# Designing a minibinder against a barstar domain protein

The target is a barstar (barnase inhibitor) domain-containing protein from Sphingomonadaceae.

Target sequence: MHIISLDAQNWKTASDFYDALLGRLGAPDWHGRNIAALVDSMIVGDINQVEFPLRVDVTGVNRTNEQARDAMLSAFVALTRYGAVARITRSEASLEIGDGVSP

Starting binder sequence: NPPMADTEEEARAEVQAFLNSLSPEKRDKFRNVVREYVGLKEIDFKVLVQAGLLISKDNFRDLLRQSTRDLSPEKRREVIDIVEEVLLQ

Here is the predicted structure of the unmutated complex.
Amino acid sequence: MHIISLDAQNWKTASDFYDALLGRLGAPDWHGRNIAALVDSMIVGDINQVEFPLRVDVTGVNRTNEQARDAMLSAFVALTRYGAVARITRSEASLEIGDGVSP
Amino acid sequence: NPPMADTEEEARAEVQAFLNSLSPEKRDKFRNVVREYVGLKEIDFKVLVQAGLLISKDNFRDLLRQSTRDLSPEKRREVIDIVEEVLLQ
């Protein structure tokens, strides 16, 4: 399992969340910064530079700005509709995606 | 890096504390509606509750509407109404 660890403590905007996640995913520069693009790249497509199964662990959720927090949590919850497993607390969040997730 | 078991235990405790804060009538109504109409496993129900406790009202309302788009219009309205009543007070 490949594990990405992100620290949300200094995030101020939704763009900060996407910068951190997409950078660690090895996503191409043209990757969209929205939930639909994450579904396309993490669930459906194979354009990022990460191996599956993948887990994204986020710390500092209770110390980050509302805009960044809401973007991250909305993305994680939205991805669960496609077979990802999310865990959310006041201070931490995680998202796990298996290598067999395919409609 | 905390162990995954600790993260799951913390998440469960937060959801349980939220459920315990509701009146018995609201708790039963909410649990029944979410399990029956959102069609989610216990894990998905807990994730939805956790997100609702943390996300801003407007963003959670949008997320909830997207999460229920597959329900009939009547059932969708019922689910949204009770979730908003309970989580977005």
């Amino acid at each position: 399992m490949h594990i990405i660890s992100l620290d949300a403590q200094n995030w101020k905007t939704a763009s900060d969340f996407y910068d951190a996640l997409l950078g660690r995913l090895g996503a191409p520069d043209w990757h969209g910064r929205n939930i639909a693009a994450l579904v396309d790249s993490m669930i459906v497509g194979d354009i990022n530079q990460v191996e599956f199964p993948l887990r994204v662990d986020v710390t500092g959720v209770n110390r980050t700005n509302e805009q960044a927090r809401d973007a991250m949590l909305s993305a994680f919850v939205a991805l669960t509709r496609y077979g990802a497993v999310a865990r959310i607390t006041r201070s931490e969040a995680s998202l796990e995606i298996g290598d067999g997730v395919s409609p | 890096n905390p162990p995954m078991a600790d993260t799951e235990e913390e998440a469960r405790a937060e959801v349980q504390a939220f459920l315990n804060s509701l009146s018995p009538e609201k708790r039963d109504k909410f649990r029944n509606v979410v399990r029956e109409y959102v069609g989610l496993k216990e894990i998905d129900f807990k994730v939805l509750v956790q997100a609702g406790l943390l996300i801003s009202k407007d963003n959670f309302r949008d997320l909830l509407r997207q999460s229920t788009r597959d329900l009939s219009p009547e059932k969708r309205r019922e689910v949204i109404d009770i979730v908003e009543e309970v989580l977005l007070q």

Every effect described here rests on how a structure prediction model rates the interface, so structures and outcomes alike are computed, not measured.

## Binder position 54 and the helix 1 glutamates

Q: Binder Leu54, in helix 3, rests against target Leu73 and Arg90, and its backbone hydrogen-bonds to target Arg69. What does L54W do?

A: The change is predicted to boost binding, and this mutant becomes the running best. Trp54 keeps the backbone bond and lies against target Thr89 and Arg90. Its broad ring probably covers this loop more fully than leucine can.

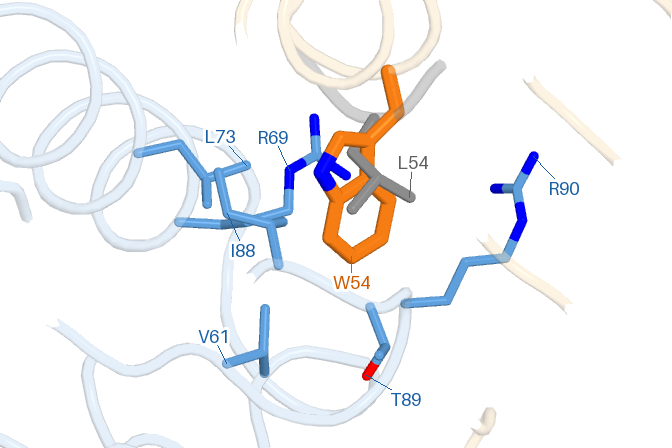
L54W near target Arg69, Leu73, Thr89 and Arg90, with the old side chain gray, the new one orange and target residues blue. Only one of the repeated predictions is pictured each time, with dashes for its possible hydrogen bonds; the description keeps to bonds found in a majority of the models.

Q: Binder Trp54 now touches target Arg69, Thr89 and Arg90. How does W54E compare?

A: Computed binding goes down sharply, and no reliable placement of the binder emerges. Although glutamate could in principle pair with the nearby arginines, it apparently cannot replace a large nonpolar surface.

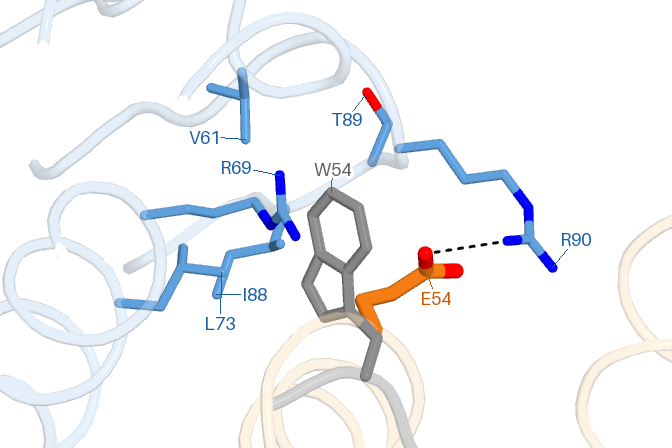
W54E with target Arg69, Leu73, Thr89 and Arg90.

Q: Binder Glu14, in helix 1, forms a salt bridge with target Arg90. What follows from E14A?

A: The mutant is predicted to bind worse. Ala14 has no lasting contact with the target, and binder Trp54 loses its backbone bond to target Arg69. Binder Met4 and Asp6 engage Arg90 instead, but seemingly do not make up for removing a long polar side chain beside it.

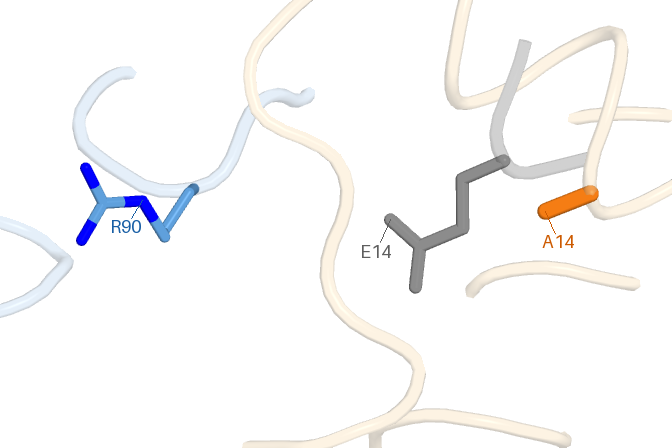
E14A beside target Arg90.

Q: W54K puts lysine in place of the binder ring that lies against target Thr89 and Arg90. How does it fare?

A: It is strongly disfavored by the calculation, which yields no trustworthy arrangement of the complex. Since both charges fare badly, position 54 probably needs hydrophobic bulk.

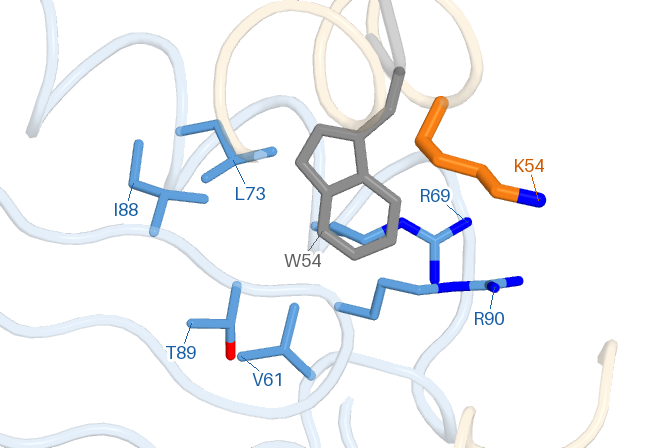
W54K among target Arg69, Leu73, Thr89 and Arg90.

Q: E14L exchanges the binder glutamate paired with target Arg90 for leucine. What happens?

A: The modelled interaction gets weaker. Leu14 finds no stable partner, while binder Asp6 forms a salt bridge with Arg90. Leucine is larger than alanine but likewise cannot hydrogen-bond through its side chain, which suggests that polarity matters here.

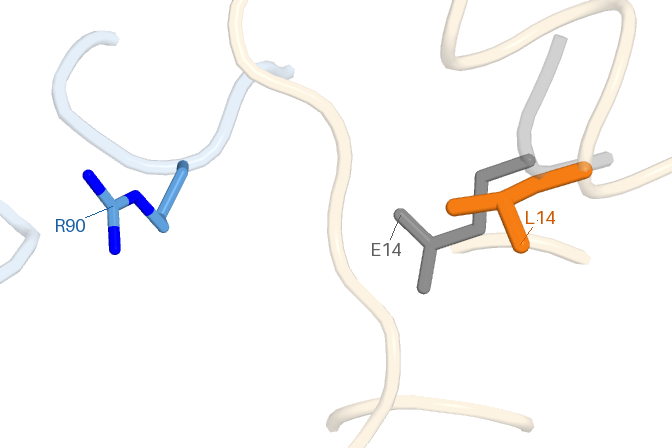
E14L next to target Arg90.

Q: Binder Glu8, also in helix 1, lies along target Arg87 and forms a salt bridge with it. What is the effect of E8D?

A: Computed binding is about the same, and Glu8 stays. The shorter Asp8 only grazes target Arg87 and Thr89, so the full salt bridge appears to contribute little.

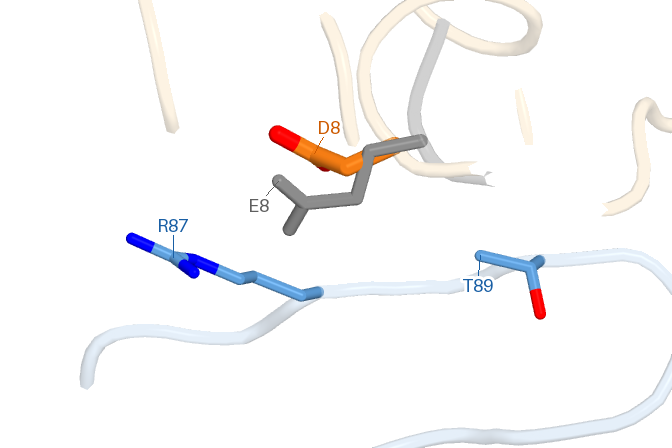
E8D with target Arg87 and Thr89.

## The target helix around Asp70

Q: Binder Asn59, in helix 4, sits against target Asp70 and hydrogen-bonds to it. What does N59D do?

A: It is predicted to diminish binding greatly, and the binder has no dependable position on the target. Aspartate has nearly the same shape as asparagine, but replaces a hydrogen-bond donor with a negative charge that likely repels target Asp70.

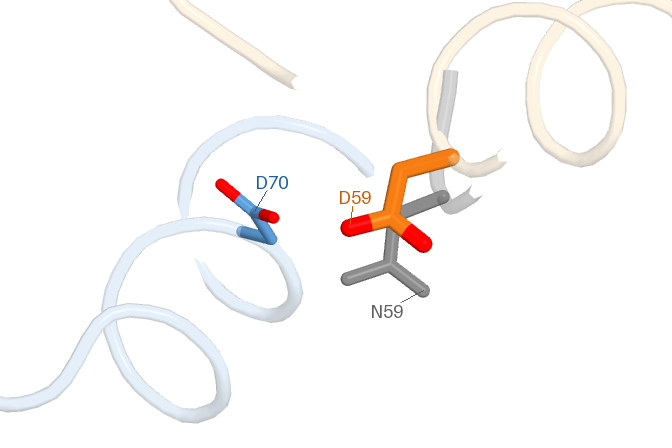
N59D beside target Asp70.

Q: Binder Ile55, in the loop after helix 3, touches target Asp70 and Leu73. How does I55M compare?

A: The modelled interaction gets stronger, and Met55 joins Trp54 in the running best. Methionine touches the same target residues, while binder Val47 gains contact with target Val77. A flexible, unbranched side chain may let the binder settle more closely against this helix.

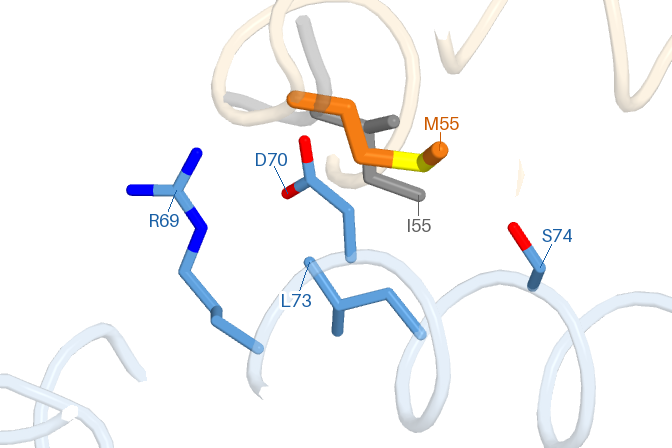
I55M with target Arg69, Asp70, Leu73 and Ser74.

Q: N59Y puts an aromatic ring where the binder's amide hydrogen-bonds to target Asp70. What is the result?

A: The mutant is predicted to bind far worse. Tyr59 spreads over target Asp70, Ala71 and Ser74, but the hydrogen bond is gone. Broader contact seems a poor substitute for that specific polar pairing.

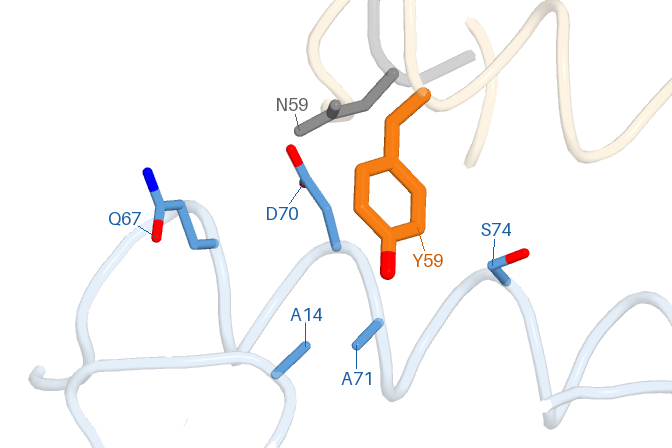
N59Y near target Gln67, Asp70, Ala71 and Ser74.

Q: N59R replaces the same binder asparagine, bonded to target Asp70, with a positively charged residue. How does it fare?

A: Computed binding goes down. Arg59 touches target Asp70 without forming a hydrogen bond or salt bridge to it. The charges are complementary, but arginine is probably too long to place its polar tip where the amide sits.

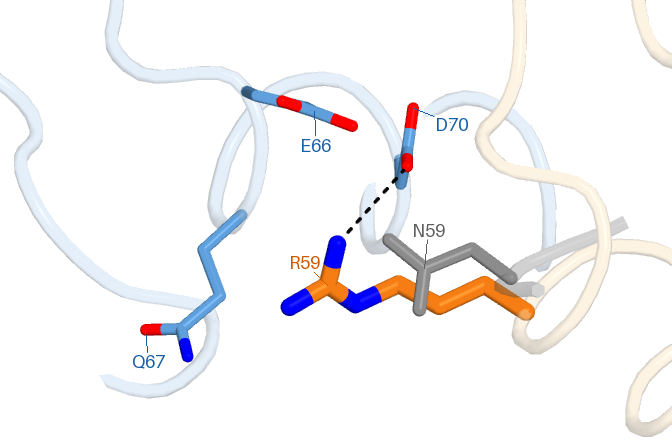
N59R with target Glu66, Gln67 and Asp70.

## Binder helices 1 and 3 and the loop at position 55

Q: Binder Val47, in helix 3, contacts target Val77 and Ala86. What happens with V47E?

A: Predicted binding is essentially unchanged, and Val47 is retained. Glu47 only brushes target Val77, Ala86 and Ile88. The contacts do not explain why a charge is tolerated beside these nonpolar residues.

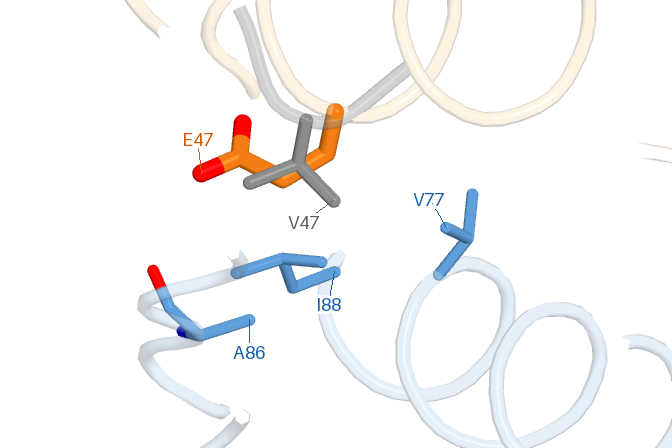
V47E with target Val77, Ala86 and Ile88.

Q: E14K reverses the charge on the binder's side of the salt bridge with target Arg90. What follows?

A: The modelled interaction gets much weaker. Lys14 makes no persistent contact, and other binder residues let go: Glu8 of its salt bridge with target Arg87, Trp54 of target Ile88, and Ser67 of its backbone bond to target Arg81. Repulsion from Arg90 may unsettle the wider interface.

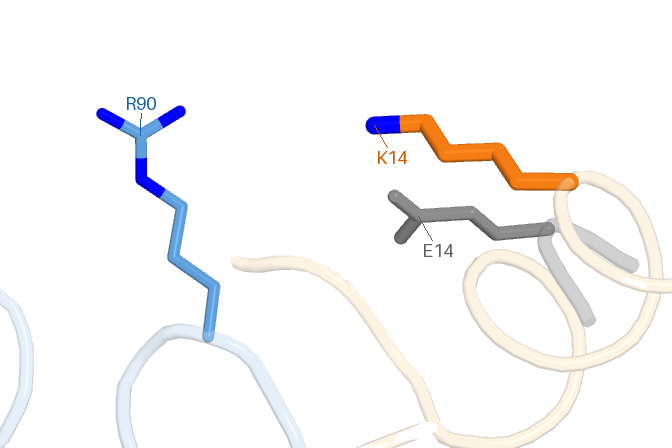
E14K beside target Arg90.

Q: Binder Met55 rests on target Asp70 and Leu73. What does M55Y do?

A: The change is predicted to diminish binding severely, leaving no convincing model of the complex. This site accommodates isoleucine and methionine, so tyrosine's rigid ring is plausibly too bulky for it.

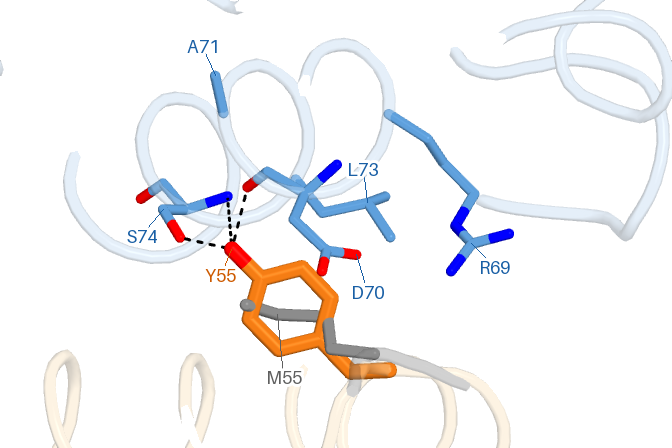
M55Y among target Arg69, Asp70, Ala71, Leu73 and Ser74.

Q: Binder Ala11, in helix 1, makes only glancing contact with target Ile88. How does A11K compare?

A: Computed binding goes down steeply. Lys11 reaches target Thr89 and the binder shifts, breaking its Glu14 salt bridge with target Arg90 and its Trp54 contact with target Ile88. Alanine may suit this position because it leaves room for its neighbors to engage.

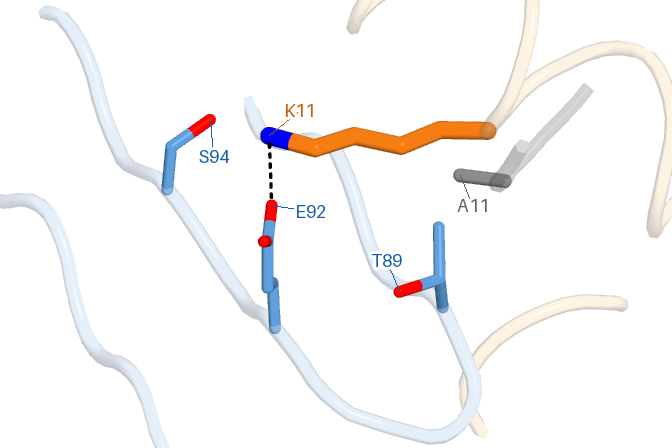
A11K near target Thr89, Glu92 and Ser94, with the old binder laid onto the new pose.

## The target strand around Ala86, and target Asp70 and Arg90

Q: Binder Ile43, in helix 3, has no consistent contact with the target. What is the effect of I43N?

A: The mutant is favored by the calculation, and Asn43 is carried forward with Trp54 and Met55. Asn43 hydrogen-bonds to the backbone of target Ala86. Elsewhere, the binder's own Asp70 gains a salt bridge with target Arg81, while binder Val47 loses touch with target Val77. The amide likely helps by giving the strand a polar partner, which isoleucine's side chain cannot do.

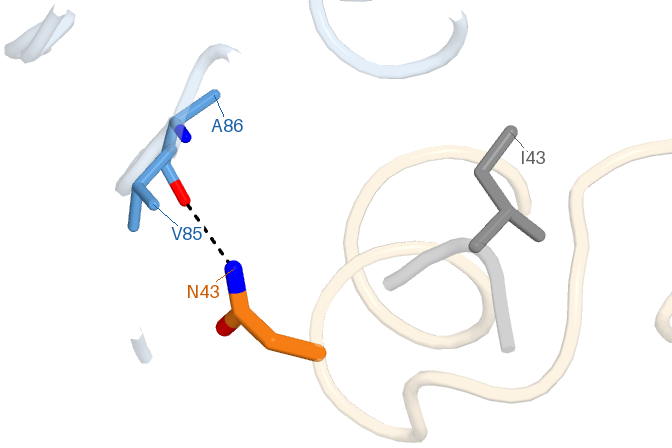
I43N near target Val85 and Ala86, with the old binder laid onto the new pose.

Q: In this running best, binder Asn59 still hydrogen-bonds to target Asp70. What does N59Y do here?

A: It is predicted to bind worse, though the drop is smaller than before. Tyr59 again touches target Asp70, Ala71 and Ser74 without the hydrogen bond. The added anchor at binder Asn43 may cushion that loss.

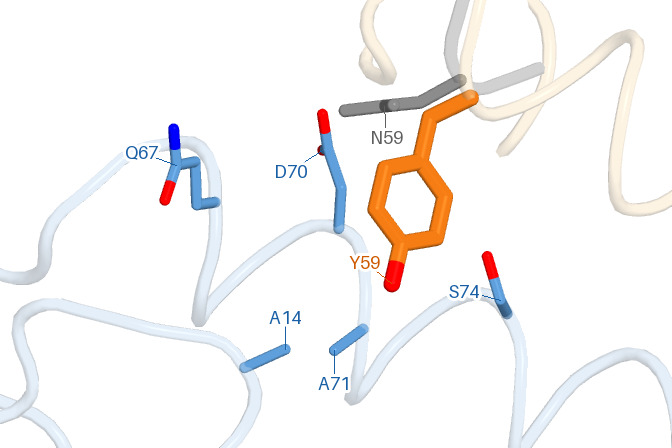
N59Y with target Gln67, Asp70, Ala71 and Ser74.

Q: E14Q turns the binder glutamate paired with target Arg90 into a neutral amide of similar shape. How does it fare?

A: Computed binding holds roughly level, and Glu14 stays. Gln14 has no lasting target contact. Binder Glu8 loses its salt bridge with target Arg87, and binder Trp54 leaves target Thr89 and Arg90, while binder Met4 and Asp6 take up Arg90.

The negative charge at position 14 therefore seems dispensable if the side chain remains polar and is not positive. However, Asp6 also steps in with alanine and leucine, tested on an earlier running best, so the contacts do not fully explain the difference.

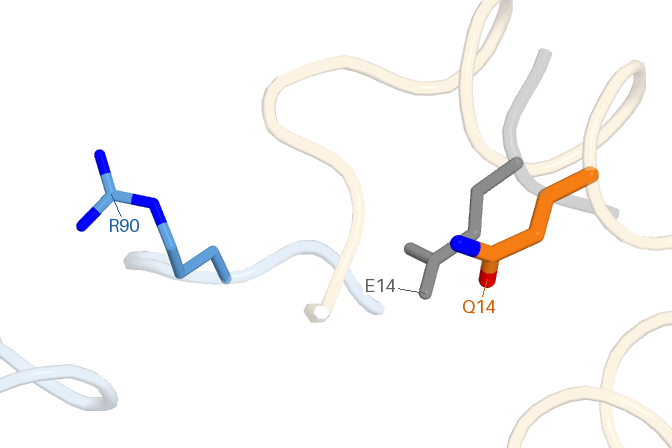
E14Q next to target Arg90.

Q: Binder Asp44, in helix 3, only skims target Thr80 and Ala84. What happens with D44G?

A: The mutant is predicted to bind better and becomes the running best. Gly44 itself hardly reaches target Thr80, but binder Leu40, Asn43 and Val47 gain contacts with target Arg81, Val85 and Val77, respectively. Binder Ser56 gives up a hydrogen bond to target Asp70, although its backbone bond remains. Removing the side chain probably lets this part of the binder draw closer, outweighing glycine's usual cost in a helix.

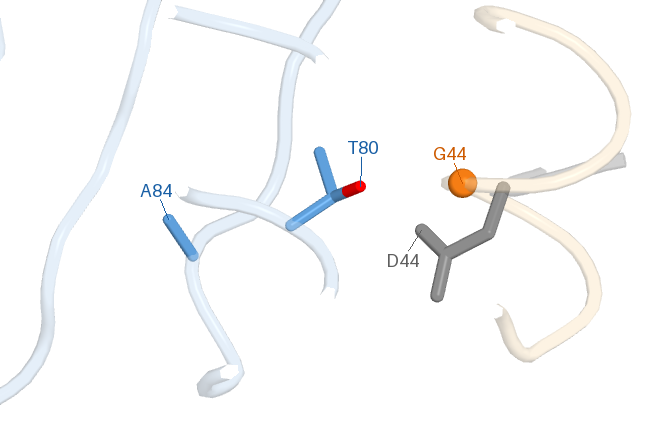
D44G with target Thr80 and Ala84.

## The whole interface

The best design in this ranked series is I43N/D44G/L54W/I55M. It is predicted to bind far better than the starting binder, and its interface is modelled with confidence.

Final binder sequence: NPPMADTEEEARAEVQAFLNSLSPEKRDKFRNVVREYVGLKENGFKVLVQAGLWMSKDNFRDLLRQSTRDLSPEKRREVIDIVEEVLLQ

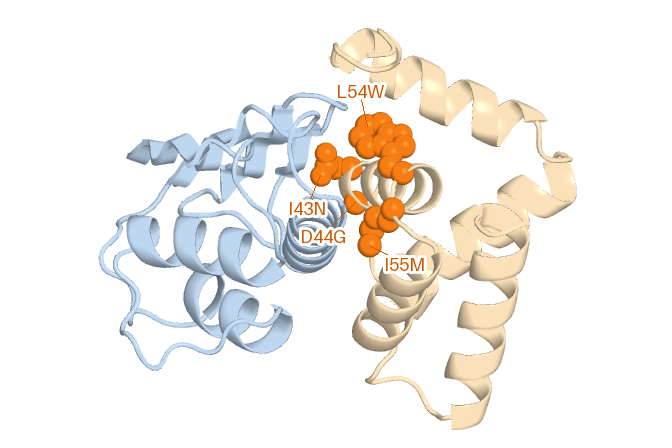
The final complex, with the target pale blue, the binder pale orange and the side chains that differ from the start as orange spheres.

Along the target helix bearing Asp70 and the nearby Arg90 loop, the predictions favor a large aromatic residue at binder position 54, flexible methionine at 55, and a compact hydrogen-bond donor, asparagine, at 59. Near the target's Val85 and Ala86 strand, they favor an amide at binder position 43 that can bond to the backbone, with glycine beside it at 44. In binder helix 1, they favor small alanine at 11 and glutamate or glutamine at 14. Binder positions 8 and 47 appear more forgiving, although each is tested with only one change.

The predictions argue against either charge at binder position 54, tyrosine at 55, and aspartate, tyrosine or arginine at 59. They also disfavor alanine or leucine at 14 and, more strongly, lysine at 11 or 14, where the binder faces the target stretch carrying Arg87 and Arg90.